# Mutating an antibody against a UPF0033 domain

The target is a small UPF0033 domain-containing protein from Thermodesulfobacteriota. The site spans its first strand, the following loop and helix, and neighboring loops.

Target sequence: MKRIDARGLSCPQPVVLTQKELKEKFNVLEVIVDNEVSKENILRLVKRNGMNAALRKEGDDIVITIEK

Starting antibody Fv: VH: QVQLVESGPGLVQPSQSLSITCTVSGFSLTRYHVHWVRQSPGKGLEWLGVIDGFGNTYYNAAFISRLSITKDNSKSQVFFKMNSLQPNDTAVYYCDRMRRGKTYEYYWGQGTLVTVSA VL: DVLMTQSPLSLPVSLGDQASISCRSSQTLEYGDGSNNLEWYLQKPGQSPKLLIYKASNLYYGVPDRFSGSGSGTDFTLKISRVEAEDLGVYYCFQEFTFPLTFGGGTKLEIK

Folding the sequences together gives this model.
């Protein structure tokens, strides 16, 4: 499982980091963010790539789990 | 309170390696990114790289061939290593915690001067 | 890499003067929501840099309202309406738009 820590990053960095990993081989990719804007931008990116995303909260953070 | 403190060797001979330890307090290294920046008379402020909460690293391409950032979460320490120092690597080296979420709180260490003898 | 160009390099003033510092980036720092990932720092002698302005125009907590930031895209300005002695030092712009993160070359605000 690959994990991206996008907490504290300004747009567009969370999307840029996620997009780079979506081009690589993976079974499960997790992206942790700390704001709704980053969450929404990553969800749109995942949908554009025809992949599935699940959300969970960890305290004030949001974890996005991405599967092909 | 949040604090970052750099501890380095002060003087380095040409072609030697530099090791700096950043000791942090008031926050967990598993929740925050730590960045490294240096400041020199010739090049001003330069961002060197970052280690994230999971231990992933991203380096400035100009330094990637000679820079390694690691950490020990349990000791609250981040380790900066740079090889093949030359006189133009003389600078004050900082570790920083940059913002998280909606809070714009930036914390810089006091910096440690590293001089590479000519 | 995003090149950050500040002008002037040195800005001599008298206390009470208005001061204006320019920063230009080699590519847009504006994201699709209209925000600009540009920050201004002040570094006083012997200190680390301290944040003044974030997202081009927002005053950081505790920063006096004689400071203001403006601009968008590639052109940004920091203004001080009435310079005080504690405002002297070196001002840096900083982009947080893309890695590597980059700083301007600095503007030294000093007494004539």
């Amino acid at each position: 499982m690959k994990r991206i820590d996008a907490r504290g990053l300004s747009c567009p960095q969370p999307v840029v980091l996620t997009q780079k990993e979506l081009k690589e081989k993976f079974n499960v990719l997790e992206v942790i963010v700390d704001n709704e804007v980053s969450k929404e931008n990553i969800l749109r990116l995942v949908k554009r790539n025809g992949m599935n995303a699940a959300l969970r909260k960890e305290g004030d953070d949001i974890v996005i789990t991405i599967e092909k | 309170q949040v604090q970052l403190v750099e501890s380095g060797p002060g003087l380095v001979q040409p072609s030697q390696s530099l090791s700096i330890t950043c000791t942090v307090s008031g926050f967990s290294l598993t929740r925050y990114h730590v960045h490294w920046v240096r400041q020199s008379p010739g090049k001003g402020l330069e961002w060197l790289g970052v280690i994230d909460g999971f231990g992933n690293t991203y380096y400035n391409a100009a330094f990637i061939s000679r820079l390694s950032i690691t950490k020990d979460n349990s000791k609250s320490q981040v380790f900066f290593k740079m090889n093949s120092l030359q006189p133009n690597d003389t600078a004050v080296y900082y570790c920083d915690r940059m913002r998280r979420g909606k809070t714009y709180e930036y914390y810089w260490g006091q910096g440690t001067l590293v001089t590479v003898s000519a | 890499d995003v090149l950050m160009t500040q002008s002037p390099l040195s800005l001599p003033v008298s206390l009470g003067d208005q001061a204006s510092i320019s920063c230009r980036s080699s590519q847009t720092l504006e994201y699709g929501d209209g925000s600009n990932n540009l920050e201004w720092y002040l570094q006083k002698p012997g200190q680390s840099p301290k944040l003044l302005i974030y997202k081009a125009s927002n005053l950081y907590y505790g920063v006096p309202d004689r400071f203001s930031g403006s601009g968008s895209g590639t052109d940004f300005t920091l203004k001080i309406s009435r310079v005080e002695a504690e405002d002297l030092g070196v001002y840096y712009c900083f982009q947080e738009f893309t890695f590597p993160l980059t700083f301007g070359g600095g503007t030294k605000l000093e007494i004539k």

All structures and binding changes here are computed, not measured in the lab. Numbering runs sequentially along each chain rather than following an antibody scheme. Antibody residues are labeled heavy or light; all others belong to the target. Each step mutates the reference, the best design so far.

## Step 1: Light 31 and 37

Were light tyrosine 31 to become phenylalanine and light asparagine 37 glutamate, the predicted result would be weaker binding. In CDR-L1, light Phe31 still rests on Cys11 and Pro12 but lacks the hydroxyl that bonded to Asn41. Light Glu37 trades a hydrogen bond to the Cys11 backbone for contact with Ser10. Either loss could matter.

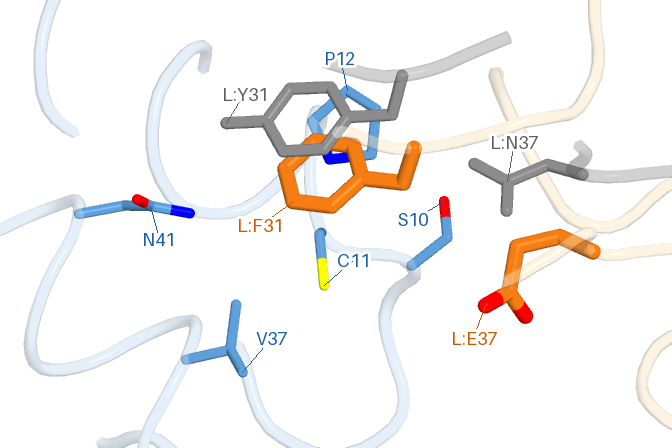
Light Tyr31 to Phe and Asn37 to Glu near Cys11, Pro12 and Asn41, with old side chains gray, new ones orange and the target blue. Each close-up shows one of several predicted models, with close polar atoms joined by dashes; a bond that most other predictions lack is treated as absent in the text.

## Step 2: Heavy 52, 56 and 100

Mutating heavy aspartate 52 to arginine, asparagine 56 to aspartate and arginine 100 to lysine likely makes a much looser binder. These positions touched Asp5, the Arg3 backbone, and Arg7 and Asp61, respectively. The variant cannot be placed reliably, so the cause is unclear.

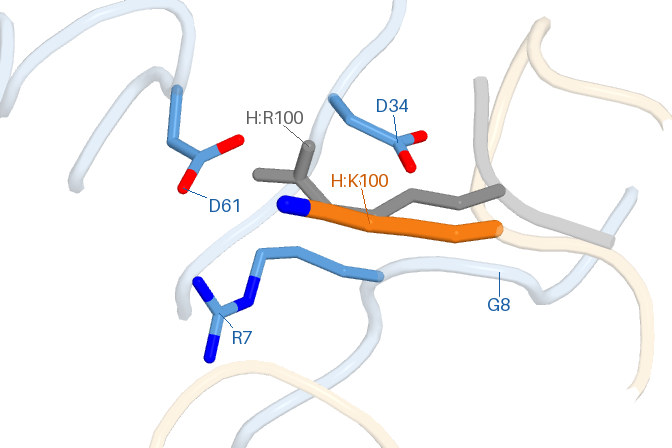
Heavy Arg100 to Lys near Arg7 and Asp61.

## Step 3: Light 31 and 96

The modeled complex suggests that light tyrosine 31 to phenylalanine with light glutamate 96 to valine tightens binding. Light Phe31 lies against Cys11, Pro12 and Asn41, while light Val96, in CDR-L3, gives up a hydrogen bond to Ser10. Heavy Arg99 gains a salt bridge to Asp34, and heavy Arg100 leaves Arg7 and Asp61 for the Gly8 backbone and Ser10. Removing a charge beside Ser10 may help, though neither mutation is isolated. Both enter the reference.

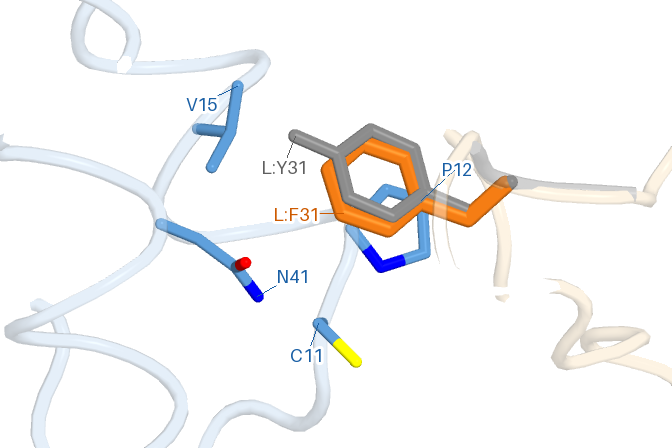
Light Tyr31 to Phe near Cys11, Pro12 and Asn41, with the old binder laid onto the new pose.

## Step 4: Heavy 54, 101 and 102

Heavy phenylalanine 54 to tyrosine, glycine 101 to leucine and lysine 102 to glutamine: predicted binding falls. Heavy Tyr54 keeps the same partners, heavy Leu101 meets Gly8 and heavy Gln102 bonds to the Asp34 backbone. However, heavy Arg99 and Arg100 lose their newly gained contacts, perhaps because CDR-H3 shifts.

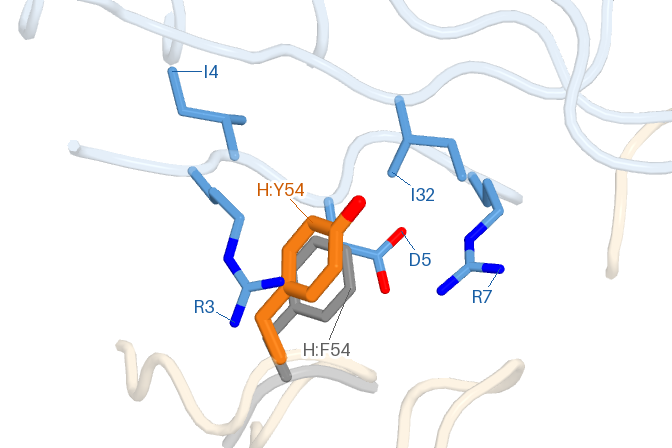
Heavy Phe54 to Tyr near Arg3, Ile4, Asp5 and Ile32.

## Step 5: Light 31

Were light phenylalanine 31 to become methionine, a large loss of binding would be expected. Methionine touches Ser10 and Cys11 but misses Pro12 and Asn41, and the heavy-chain gains of step 3 disappear. A flat ring, whether tyrosine or phenylalanine, probably covers proline better than a flexible chain does.

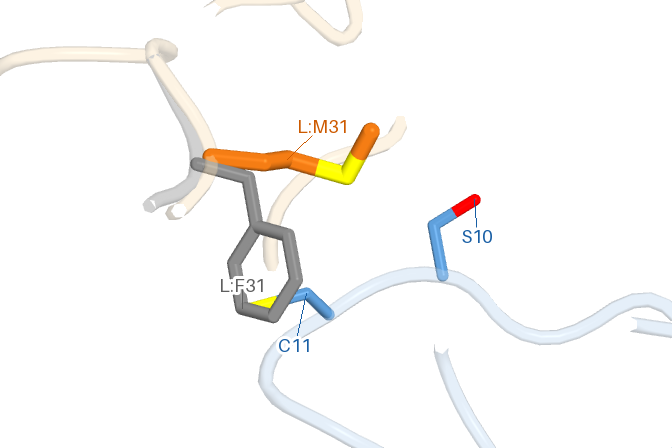
Light Phe31 to Met near Ser10 and Cys11, with the old binder laid onto the new pose.

## Step 6: Heavy 58 and 100, light 35

Heavy tyrosine 58 to phenylalanine, heavy arginine 100 to leucine and light serine 35 to aspartate likely loosen binding greatly. Heavy Phe58 still meets Leu17, and light Asp35 loses only a glancing contact with Cys11. Heavy Leu100 rests on Arg7 without the backbone hydrogen bonds to Gly8 and Ser10, a plausible cost.

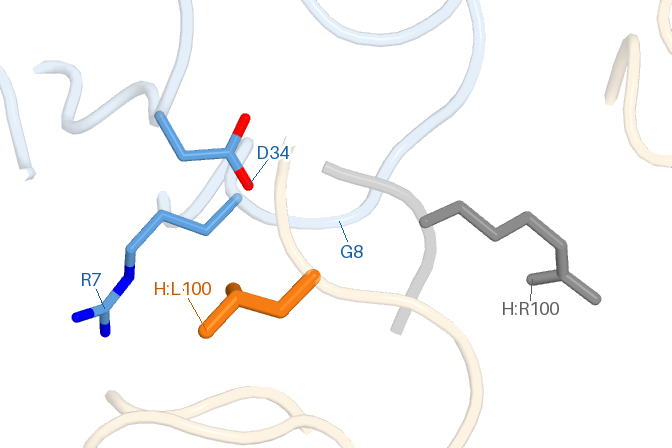
Heavy Arg100 to Leu near Arg7 and Gly8, with the old binder laid onto the new pose.

## Step 7: Heavy 99 and 102, light 97

The model suggests that heavy arginine 99 to asparagine, heavy lysine 102 to arginine and light phenylalanine 97 to tyrosine tighten binding. Heavy Asn99 surrenders the Asp34 salt bridge, and light Tyr97 stays on Pro12. Where lysine only grazed the target, heavy Arg102 hydrogen-bonds to the Asp34 and Asp60 backbones and pairs with Asp61. Arginine's broad, positive tip can serve several acceptors at once, which may suit this acidic patch. All three are carried forward.

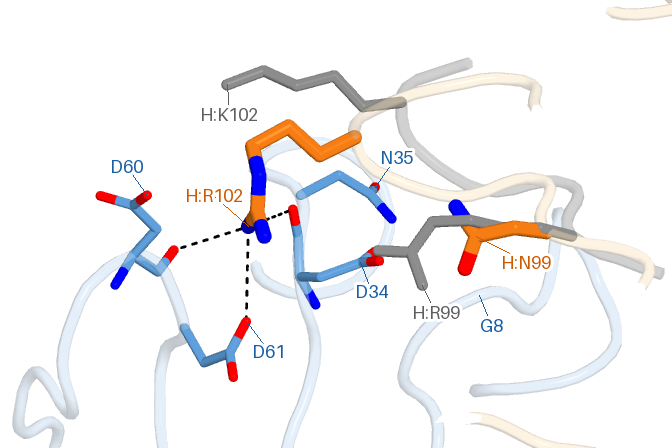
Heavy Lys102 to Arg and Arg99 to Asn near Asp34, Asp60 and Asp61.

## Step 8: Heavy 100 and light 35

Heavy arginine 100 to histidine with light serine 35 to glutamate: predicted binding stays about level. Heavy His100 preserves the backbone bond to Gly8 and touches Ser10, while light Glu35 has no lasting contact. That backbone bond may matter more than arginine's charge. The reference stands.

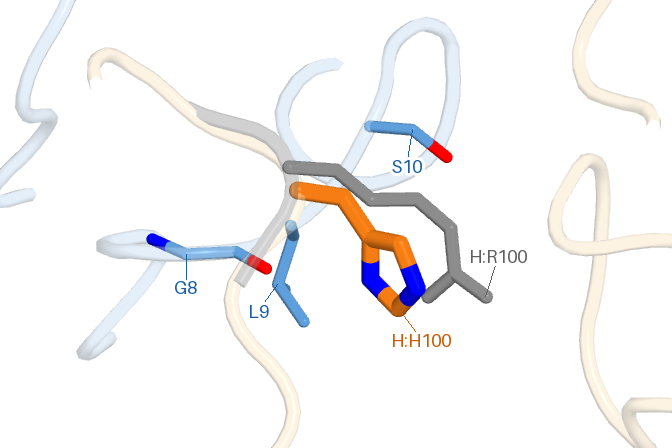
Heavy Arg100 to His near Gly8, Leu9 and Ser10.

## Step 9: Heavy 54, 58 and 104

Were heavy phenylalanine 54 to become glutamate, tyrosine 58 valine and tyrosine 104 aspartate, predicted binding would drop sharply. No dependable pose emerges. Three rings vanish, including those covering Ile4, Ile32 and Leu17, so lost hydrophobic contact is a reasonable guess.

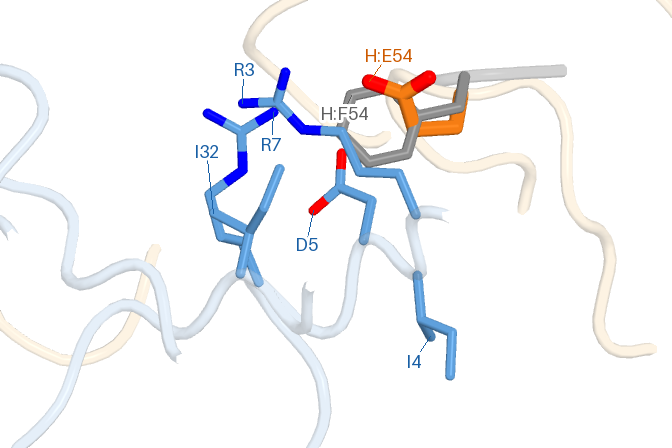
Heavy Phe54 to Glu near Ile4, Asp5 and Ile32.

## Step 10: Heavy 106

Heavy tyrosine 106 to valine likely makes a tighter binder. Neither side chain touches the target consistently, but light Val96 gains a backbone hydrogen bond to Ser10. The effect is presumably indirect, perhaps through how CDR-H3 sits; the contacts do not settle it. The mutation joins the reference.

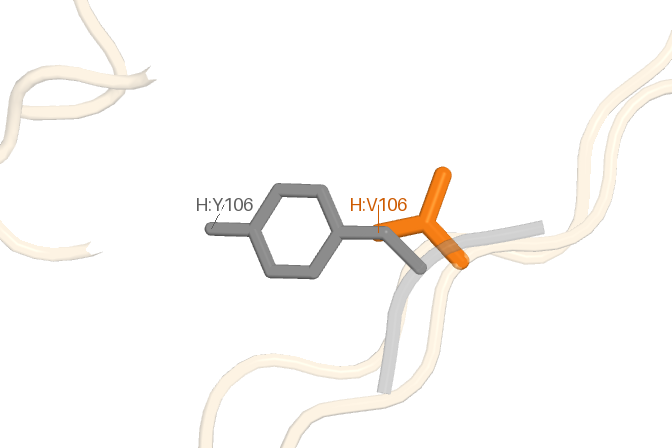
Heavy Tyr106 to Val, with no target residue near enough to draw.

## Step 11: Heavy 102

The modeled complex suggests that heavy arginine 102 to asparagine loosens binding. Asparagine stays against Asp34 but loses Asp60 and the Asp61 salt bridge. Since lysine also failed to engage those two, arginine's reach and shape probably count alongside its charge.

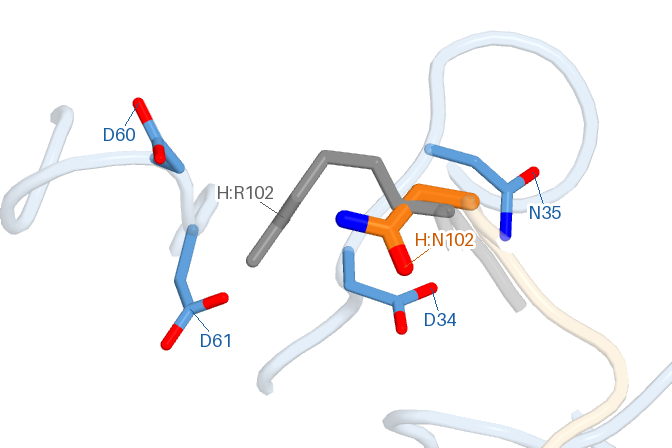
Heavy Arg102 to Asn near Asp34, Asp60 and Asp61.

## Step 12: Heavy 33 and 53, light 99

Heavy histidine 33 to arginine, heavy glycine 53 to arginine and light phenylalanine 99 to leucine: predicted binding falls steeply. The placement becomes uncertain. Heavy His33, in CDR-H1, bonded to Asp5 and the Arg7 backbone, heavy Gly53 to Asp5, and light Phe99 touched Gln13. Two bulky arginines may crowd the snug fit around Asp5.

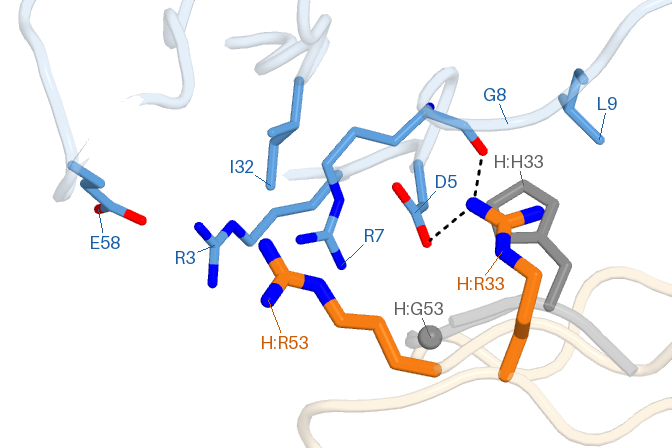
Heavy His33 and Gly53, both to Arg, near Asp5, Arg7 and Leu9.

## Step 13: Heavy 99

Were heavy asparagine 99 to become lysine, the expected result would be much weaker binding. Both only brush Gly8 and Asp34, yet heavy Arg102 loses its Asp61 salt bridge. Arginine served here earlier, but before heavy Arg102 arrived, so a nearby positive charge may unsettle that particular residue.

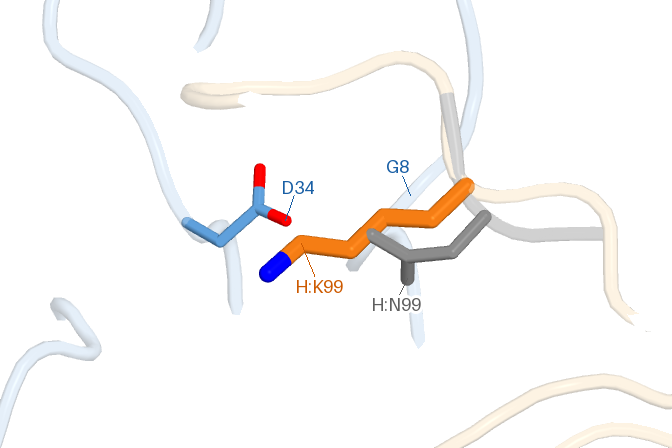
Heavy Asn99 to Lys near Gly8 and Asp34.

## Step 14: Heavy 54, light 31 and 37

Heavy phenylalanine 54 to aspartate, light phenylalanine 31 to tyrosine and light asparagine 37 to isoleucine likely make a far looser binder. No trustworthy pose is found. Heavy Asp54 would bring like charge near Asp5, and the light Ile37 side chain cannot bond to Cys11, but the causes cannot be separated.

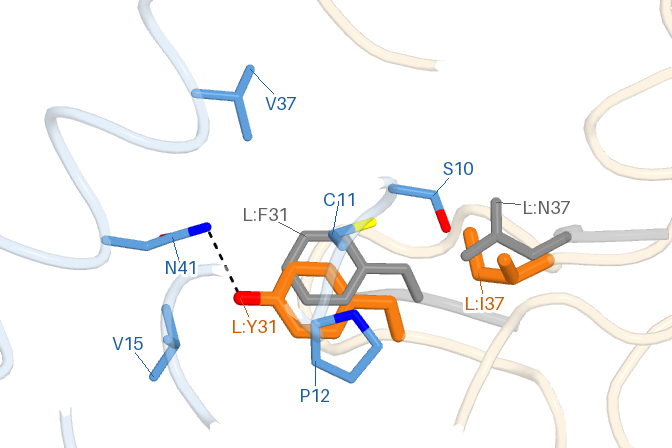
Light Phe31 to Tyr and Asn37 to Ile near Cys11, Pro12 and Asn41.

## Step 15: Light 99

The model suggests that light phenylalanine 99 to leucine leaves binding essentially unchanged. Contact with Gln13 thins, while heavy Arg31 gains a salt bridge to Asp61. The ring seems dispensable, which points to the arginines in step 12. The reference stays.

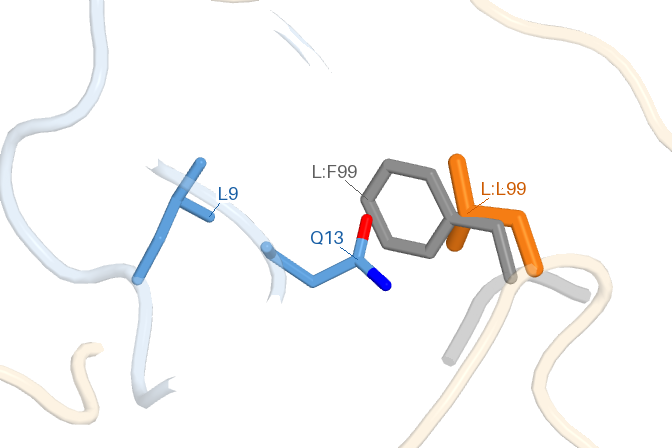
Light Phe99 to Leu near Leu9 and Gln13.

## Step 16: Heavy 54 and light 99

Heavy phenylalanine 54 to leucine with light phenylalanine 99 to leucine: predicted binding declines. The light mutation was neutral alone, implicating heavy Leu54. It still meets Arg3, Ile4, Asp5 and Ile32, but hydrogen bonds from heavy His33 to Asp5 and light Val96 to Ser10 disappear. Phenylalanine may seat the antibody more precisely.

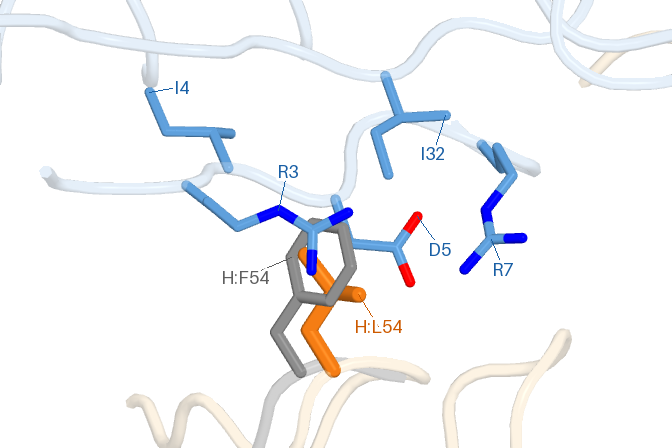
Heavy Phe54 to Leu near Arg3, Ile4, Asp5 and Ile32.

## Step 17: Heavy 56 and light 101

Were heavy asparagine 56 to become tyrosine and light leucine 101 isoleucine, predicted binding would weaken. Heavy Tyr56 skims Lys2 and Arg3 without asparagine's hydrogen bond to the Arg3 backbone. That probably costs more than the faint Gln13 contact that light Ile101 loses.

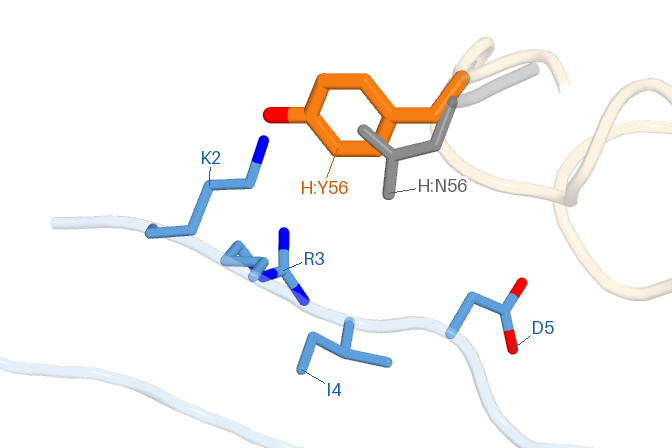
Heavy Asn56 to Tyr near Lys2 and Arg3.

## Step 18: Heavy 52, 54 and 58

Heavy aspartate 52 to lysine, phenylalanine 54 to glycine and tyrosine 58 to leucine likely loosen binding drastically. The pose is unreliable. Lysine might seem a better partner for Asp5, but any benefit could be swamped by stripping two rings from CDR-H2.

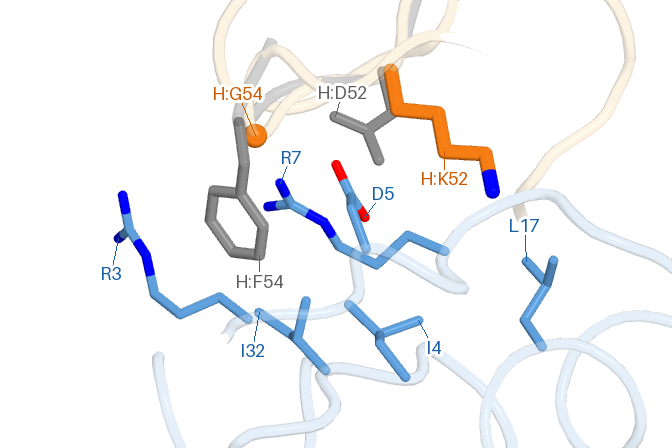
Heavy Phe54 to Gly and Asp52 to Lys near Ile4, Asp5 and Ile32, with the variant laid onto the earlier design's pose.

## The resulting design

The best design comes from step 10 and combines light Phe31, Val96 and Tyr97 with heavy Asn99, Arg102 and Val106. It is predicted to bind far better than the start, with a confidently modeled interface.

Final sequence: VH: QVQLVESGPGLVQPSQSLSITCTVSGFSLTRYHVHWVRQSPGKGLEWLGVIDGFGNTYYNAAFISRLSITKDNSKSQVFFKMNSLQPNDTAVYYCDRMNRGRTYEVYWGQGTLVTVSA VL: DVLMTQSPLSLPVSLGDQASISCRSSQTLEFGDGSNNLEWYLQKPGQSPKLLIYKASNLYYGVPDRFSGSGSGTDFTLKISRVEAEDLGVYYCFQVYTFPLTFGGGTKLEIK

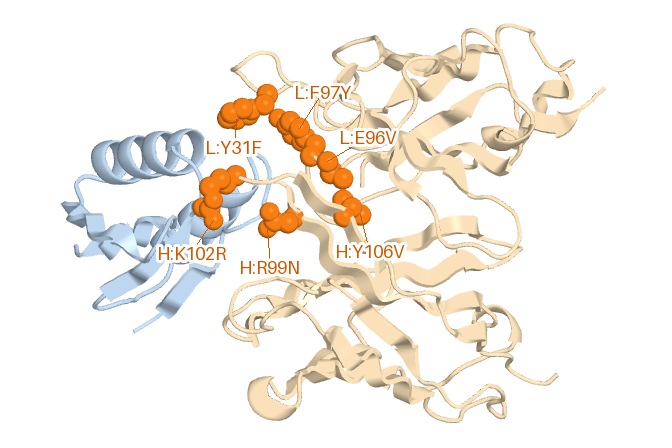
The final complex, with the target pale blue, the binder pale orange and mutated side chains as orange spheres.

## What this target wants

Along the first strand, the predictions favor phenylalanine at heavy 54, covering Ile4 and Ile32. Heavy His33, Gly53 and Asn56 supply compact hydrogen-bonding partners, and heavy Tyr58 covers Leu17, although these four were changed only in combinations.

Around Cys11 and Pro12, they favor aromatic rings at light 31 and 97, with light Asn37 bonding to the target backbone. Light Val96 and heavy Arg100 hold Ser10 and Gly8 through their own backbones. The acidic patch of Asp34, Asp60 and Asp61 is best met by arginine at heavy 102, supported by neutral asparagine at heavy 99. Valine at heavy 106 appears to help indirectly.

The predictions argue against losing the rings at heavy 54 or light 31, shortening heavy Arg102, or pairing it with lysine at heavy 99. Every variant that adds a large positive side chain around Asp5 also fares poorly, though always alongside other mutations.